A methionine lies at the centre of this site on an Actinomycetes glyoxalase, set in a strand beside a histidine and near an acidic loop. An 88-residue helical minibinder covers it. Every gain, loss or lack of effect described here, like every structure, is computed rather than measured.

Target sequence: MSDVPPVPAGYPTISPGLAIAGAADAVEFYKRVLGATERMRVPGPDDTVMHCELLIGNSVLMLGDPAPDMAFRDPHSIGGTPVNLYVYLPDMDAAHAAALAGGATEISAPETQFYGDRTASFVDPWGHQWTVATHVEDIEPEEMQRRMDQLGS

Starting binder sequence: GLTASEIIEELKGLTPFQQLFFLLAYYNEHQDIELLREYLERAASDFSPKEVKDLTKMIDAIEEQPNIERAMRNIMDRYGYLLKKRRR

Structure prediction before any mutation:
């Protein structure tokens, strides 16, 4: 009865779906900044995008232009977003610099965190929020606790 | 199943986005690419060159992308409300 895998090949368990006013330009930004590759696109009118799938590492990012008068609304139209997308990349410094060059607004400058990730955060030009990270050190639980204790006086 | 002529009448007065979405929803339900091509041929004199270009791009995308079925699920989730509200 159920020989088909419940998670189909080519899709991770979670694939975020973003509403983006100006999705076609955002795709180009995500290619440059996140190393995304475009797998599929269903076009809308006037070079808009009804659906696009980008491969980023082992993940799929889905996106499209907002629906007129409807619930699929972009961050600018609702005044923000409650979501932060944390993405691991081989070179987060390059990604962050490219994001700012592409018009993103910095939230947090690049910094190596006590837990072994080098991170930076920004809001992209379409209002979606990202943390780009490169894992640079594996921390044993005991060492992690020591570092946490040192942060507190 | 609607004929091409019936589809043309259904789409009059809709926005370009609604027209493309309705045609895509119709394709998703019936898997009938030839009806979409017939629609495009009959509608070309009634639509602007830009609208014809947009329709052509959509039809080409359907034909060029063999794994489009999963995209249809996401499109229907995002825009499916339009089918319920198209007359209001």
């Amino acid at each position: 009865m159920s020989d088909v895998p419940p998670v189909p090949a080519g899709y991770p368990t979670i694939s975020p779906g973003l509403a983006i006013a100006g999705a076609a330009d955002a795709v180009e930004f995500y290619k440059r900044v996140l190393g995304a590759t475009e797998r599929m696109r269903v076009p809308g009118p006037d070079d808009t995008v009804m659906h696009c799938e980008l491969l980023i590492g082992n993940s799929v990012l889905m996106l499209g232009d907002p629906a007129p008068d409807m619930a699929f609304r972009d961050p600018h139209s609702i005044g923000g977003t409650p979501v932060n997308l944390y993405v691991y990349l081989p070179d987060m410094d390059a990604a962050h610099a490219a994001a700012l060059a592409g018009g993103a607004t910095e939230i947090s400058a690049p910094e190596t965190q006590f837990y072994g990730d080098r991170t930076a955060s920004f809001v992209d030009p379409w209002g979606h929020q990202w943390t780009v990270a490169t894992h640079v050190e594996d921390i044993e639980p005991e060492e992690m606790q020591r570092r946490m204790d040192q942060l507190g006086s | 199943g609607l004929t091409a002529s019936e589809i043309i009448e259904e789409l009059k007065g809709l926005t370009p986005f609604q027209q493309l979405f309705f045609l895509l929803a119709y394709y998703n339900e019936h898997q009938d690419i030839e009806l979409l091509r017939e629609y495009l041929e009959r509608a070309a004199s009634d639509f602007s060159p830009k609208e014809v270009k947009d329709l052509t791009k959509m039809i080409d995308a359907i034909e060029e992308q063999p794994n489009i079925e999963r995209a249809m699920r996401n499109i229907m989730d995002r825009y499916g409300y339009l089918l319920k509200k198209r007359r209001r």

That methionine, target Met50, meets binder helices 2 and 5, while helix 4 faces target Pro45, Asp46 and Asp47. Each mutant is built on and compared with the reference, the best design so far, initially the starting binder.

## Mutant 1

With L24M/K57I, the modelled interface deteriorates. In the reference, Leu24 on helix 2 rests against target Met50, and Lys57 on helix 4 forms a salt bridge with target Asp47. Isoleucine cannot pair with a charge, which may explain the decline, although the mutant's placement is uncertain.

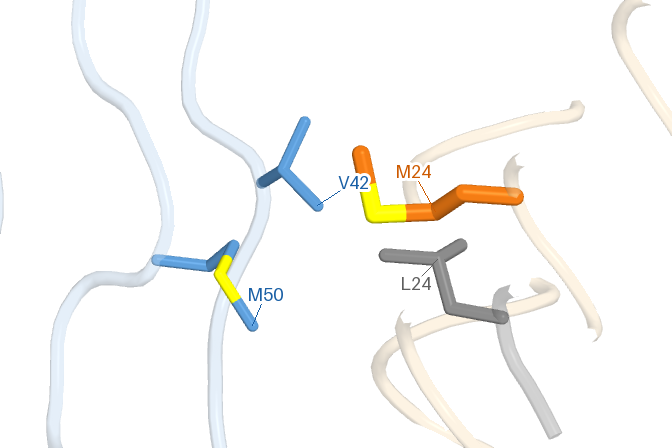
L24M beside target Val42 and Met50, with the old side chain gray, the new one orange and target residues blue. Dashes in these pictures mark polar contacts in a single prediction; a bond that most other predictions lack is treated as absent in the text.

## Mutant 2

R70A/L82R, both on helix 5, ranks about the same, so the reference stays. Ala70 keeps arginine's contact with target Tyr11 but not Pro8. Leu82 only grazes the target, and Arg82 finds no lasting partner. Elsewhere, binder Phe21 gains target Met70, while binder Ala71 and Asn74 lose target His51, shifts that may offset one another.

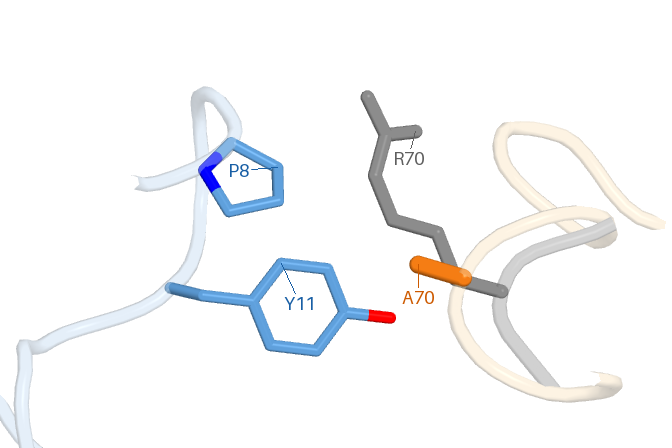
R70A near target Pro8 and Tyr11.

## Mutant 3

F21Y/D54N is expected to help and becomes the reference. On helix 4, Asp54 hydrogen-bonds to the backbone of target Asp46 but brings like charges together. Neutral Asn54 keeps that bond and also bonds to the Asp46 side chain. Binder Met58 gains contact with target Val42, while Tyr21 on helix 2 touches target Met50 less than phenylalanine does. Relief of repulsion is a plausible cause, though neither replacement is tested alone.

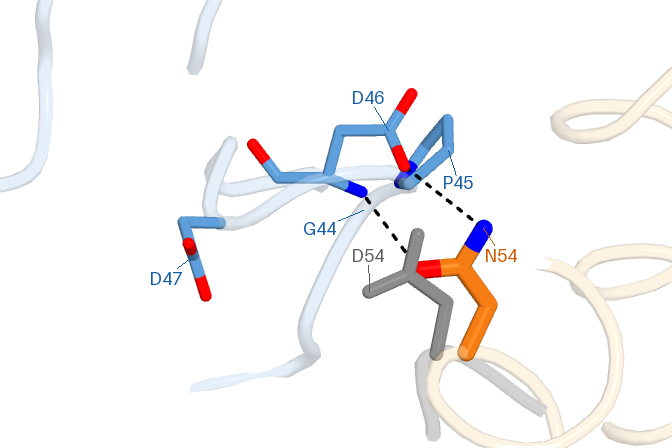
D54N beside target Gly44, Pro45, Asp46 and Asp47.

## Mutant 4

R78P/Y79W ranks far worse. On helix 5 of the reference, Arg78 hydrogen-bonds to target His51, Tyr79 to the backbone of target Asp65, and both to the backbone of target Met50. The mutant cannot be placed reliably, but proline tends to disrupt helices and tryptophan lacks tyrosine's hydroxyl, so this network probably suffers.

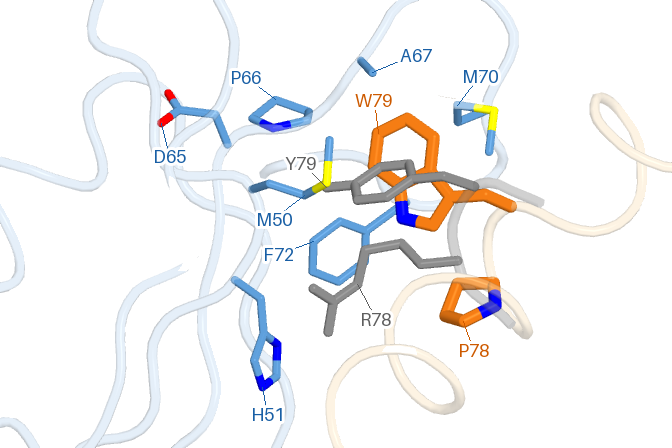
R78P/Y79W among target Met50, His51, Asp65, Ala67 and Phe72.

## Mutant 5

The modelled interface deteriorates sharply with P16I/N54K, leaving no dependable arrangement. Binder Pro16, on helix 2, and Asn54 both lean against target Pro45 in the reference. Lysine might seem suited to an acidic loop, but it may be too long to reproduce asparagine's hydrogen bonds. Ile16 could also be responsible.

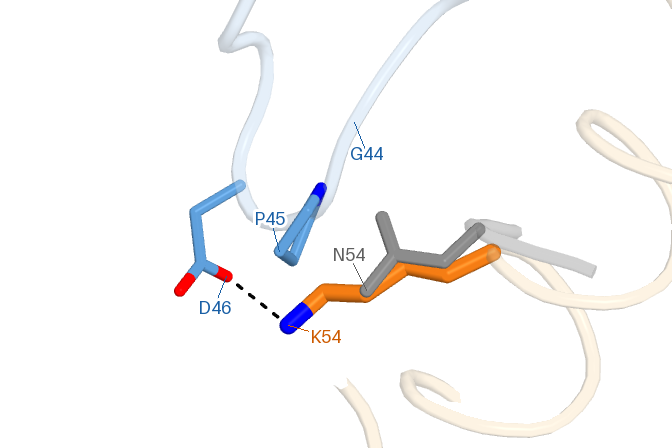
N54K near target Gly44, Pro45 and Asp46.

## Mutant 6

L24Y/N54Y is expected to hurt greatly. Binder Leu24 now only brushes target Val42, whereas Asn54 is hydrogen-bonded to the acidic loop. The larger aromatic rings may crowd the interface, though the mutant's geometry is too uncertain to confirm this.

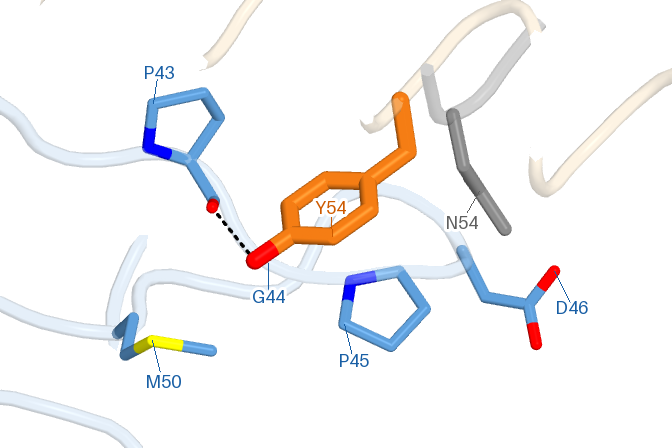
N54Y with target Pro43, Pro45, Asp46 and Met50.

## Mutant 7

With K50G/A71Q, the design ranks much worse and has no clear docking position. In the reference, binder Lys50 only skims target Asp46, while Ala71 on helix 5 nestles against target Met40 and His51. Glutamine may not fit alanine's space, and glycine may loosen helix 4.

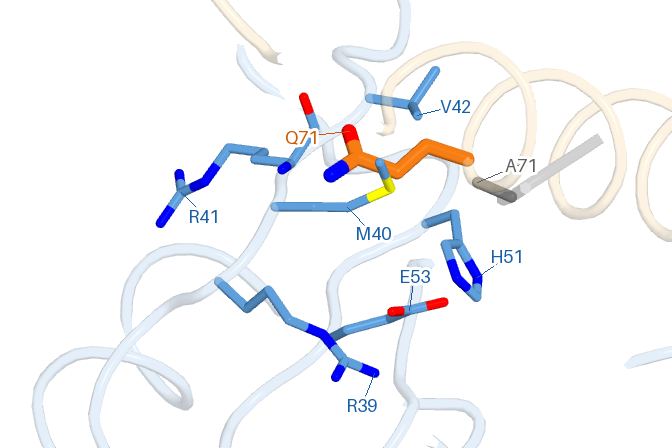
A71Q, laid onto the reference's pose, near target Met40, Val42 and His51.

## Mutant 8

For N54K/M58V, both on helix 4, the modelled interface deteriorates severely. The replacements remove the asparagine bonded to target Asp46 and shorten the side chain that reaches target Val42. No trustworthy complex emerges. A second large decline involving Lys54 casts suspicion on it without isolating it.

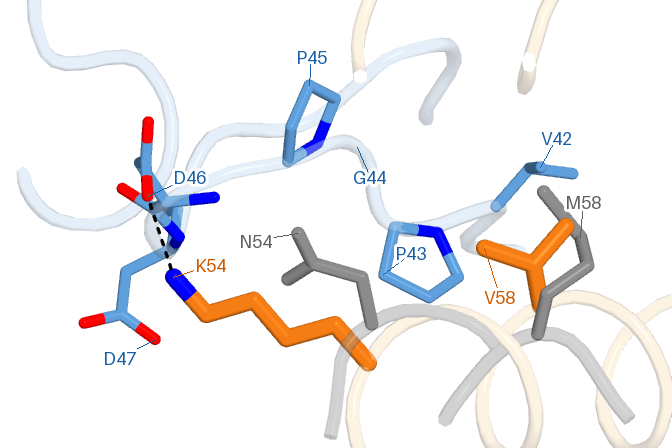
N54K/M58V beside target Val42, Pro45 and Asp46.

## Mutant 9

Y21F/N54E ranks worse. Binder position 21 makes only marginal contact with target Met50 with either ring. Glu54 retains target Pro45 and the bond to the Asp46 backbone, but trades the side-chain hydrogen bond for a clash of negative charges. This supports the inference that charge at position 54 matters.

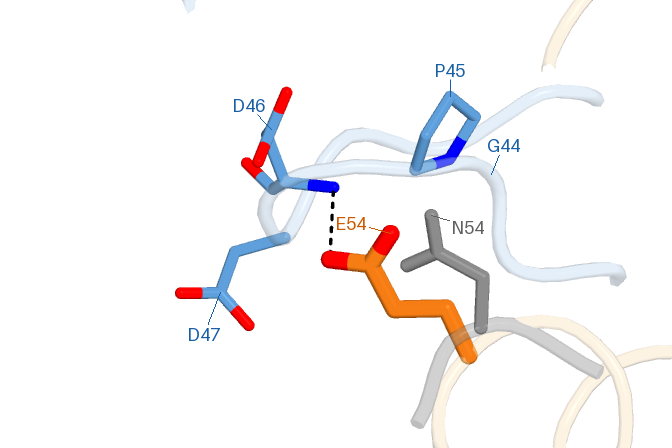
N54E next to target Pro45, Asp46 and Asp47.

## Mutant 10

The pair F17A/I75F is expected to hurt. On helix 2, Phe17 covers target Pro45 and Met50, whereas alanine scarcely reaches Met50. On helix 5, Ile75 contacts target Val42, Met50 and His51, but phenylalanine keeps only Met50. Both a smaller and a larger side chain lose contacts, suggesting that shape matters alongside hydrophobicity.

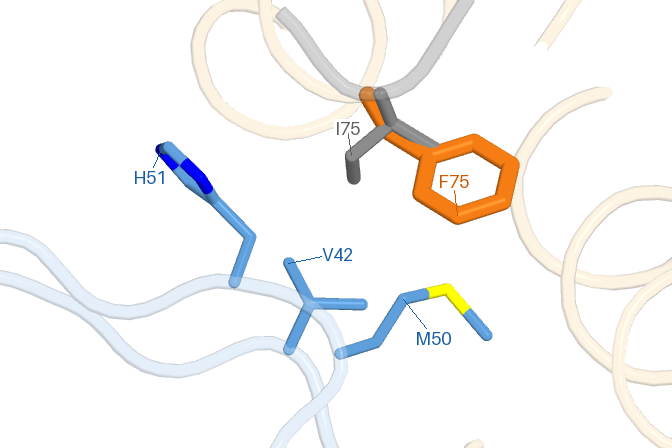
I75F with target Val42, Met50 and His51.

## Mutant 11

F17R/I68K ranks far worse, with its position on the target unresolved. In the reference, Phe17 lies against target Pro45 and Met50, and Ile68 on helix 5 against target Met40 and Val42. These nonpolar patches probably offer charged side chains little compensation for shedding water.

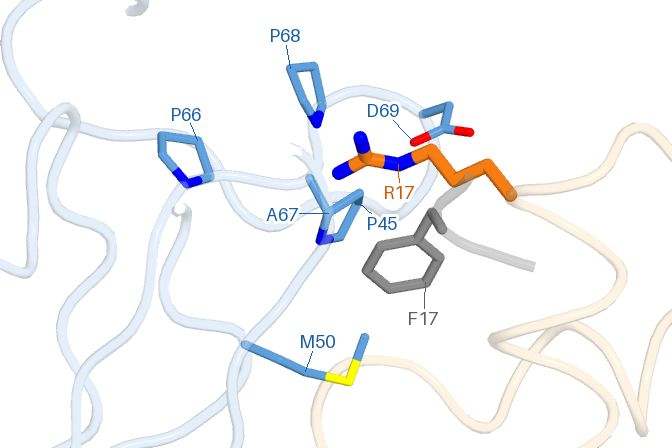
F17R near target Pro45, Met50 and Pro68.

## Mutant 12

L20K/N74D is expected to hurt substantially. Leu20 on helix 2 sits against target Gly44 and Pro45, and Asn74 on helix 5 against target His51. Burying new charges there may be costly, but the prediction is too uncertain to show where they lie.

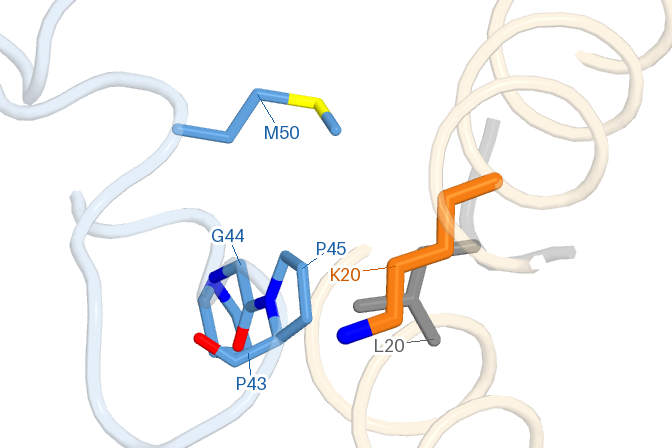
L20K beside target Pro43, Gly44, Pro45 and Met50.

## Mutant 13

With I68V/R70K, the modelled interface improves, and both helix 5 replacements enter the reference. Each preserves its chemical character while trimming the side chain. Val68 makes lighter contact with target Met40 and Val42, as does Lys70 with target Tyr11. The contacts do not explain this gain.

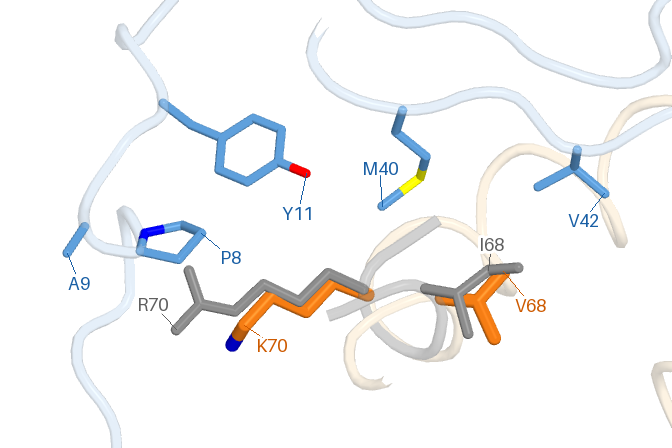
I68V/R70K near target Tyr11, Met40 and Val42.

## Mutant 14

P16A/N74F ranks better and is carried forward as the reference. Ala16 preserves the contact with target Pro45. Where Asn74 meets only target His51, Phe74 also reaches target Tyr11 and Met62, and binder Leu20 gains target Met50. The ring plausibly suits its aromatic and nonpolar neighbours, although Ala16 may share the credit.

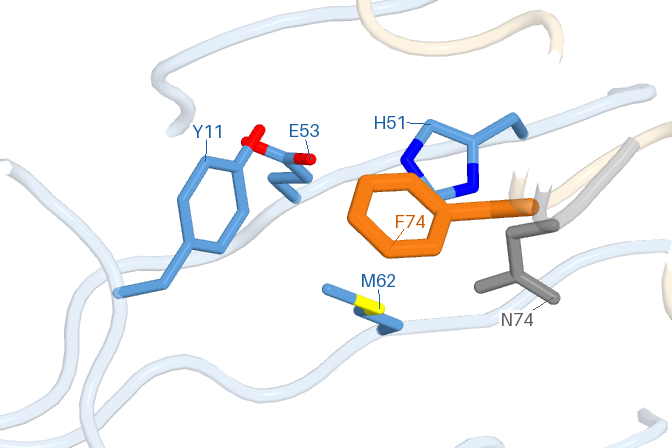
N74F among target Tyr11, His51, Glu53 and Met62.

## Mutant 15

The modelled interface deteriorates greatly with K50D/L82F. In the current reference, Lys50 touches target Asp46 and Leu82 touches target Ala67. Aspartate could repel the acidic loop, and phenylalanine could be too bulky. Without a reliable model of the complex, both explanations remain tentative.

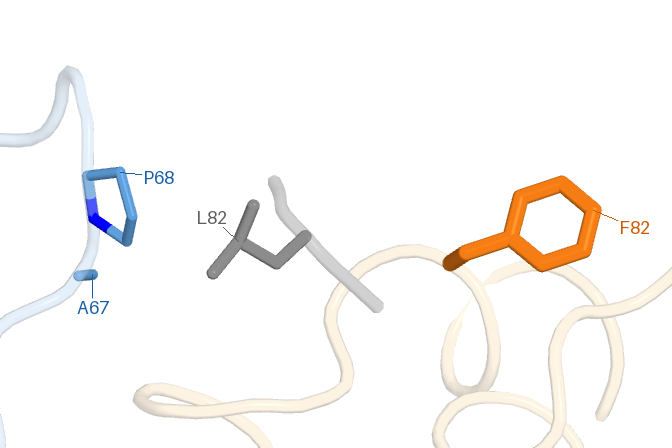
L82F, laid onto the reference's pose, beside target Ala67 and Pro68.

## Mutant 16

F17L/F47K ranks worse. Leu17 retains target Pro45 and Met50, and binder position 47, in a loop, has no persistent target contact before or after. Binder Leu20 loses target Met50, while Ala71 gains target Met40. These modest shifts do not clearly account for the decline.

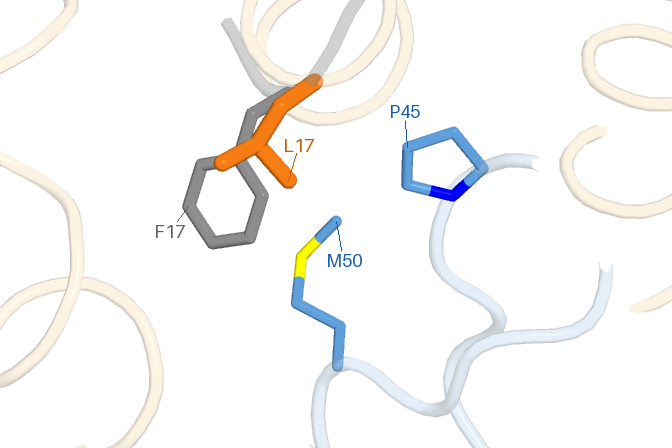
F17L against target Pro45 and Met50.

## The resulting design

Mutant 14 is the best overall. It carries P16A/F21Y/D54N/I68V/R70K/N74F, ranks far better than the starting binder and has a confidently predicted interface.

Final binder sequence: GLTASEIIEELKGLTAFQQLYFLLAYYNEHQDIELLREYLERAASDFSPKEVKNLTKMIDAIEEQPNVEKAMRFIMDRYGYLLKKRRR

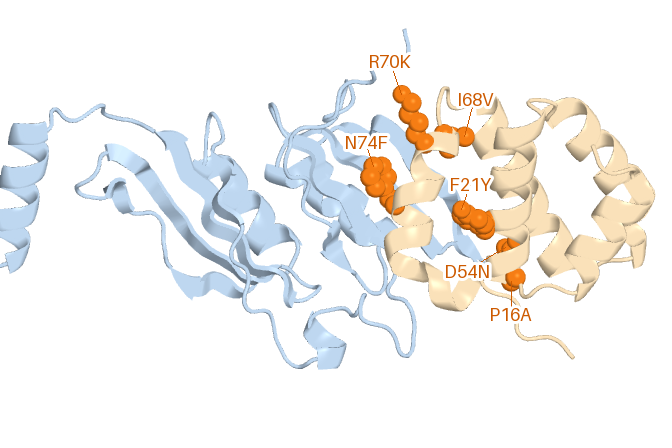
The whole final complex, with the target pale blue, the binder pale orange and side chains that differ from the start as orange spheres.

## What this target wants

The predictions favor a closely fitted nonpolar centre: binder Phe17 and Leu20 over target Pro45 and Met50, binder Met58 against target Val42 and Pro43, and branched Ile75 across target Val42, Met50 and His51. Beside these, they favor an aromatic ring at binder position 74, reaching target Tyr11, His51 and Met62, with compact side chains at 68 and 71.

Around this centre, the preferred design meets the acidic loop with neutral Asn54, bonded to the backbone of target Asp46, and with Lys50 and Lys57, the latter paired with target Asp47. Binder Arg78 hydrogen-bonds to target His51, and Tyr79 to the target backbone at Met50 and Asp65.

The predictions disfavor acids facing that loop, charges on the nonpolar patches, long or bulky residues at binder positions 54 and 71, and proline within helix 5. Because every mutant combines two replacements, these preferences for individual positions remain inferences.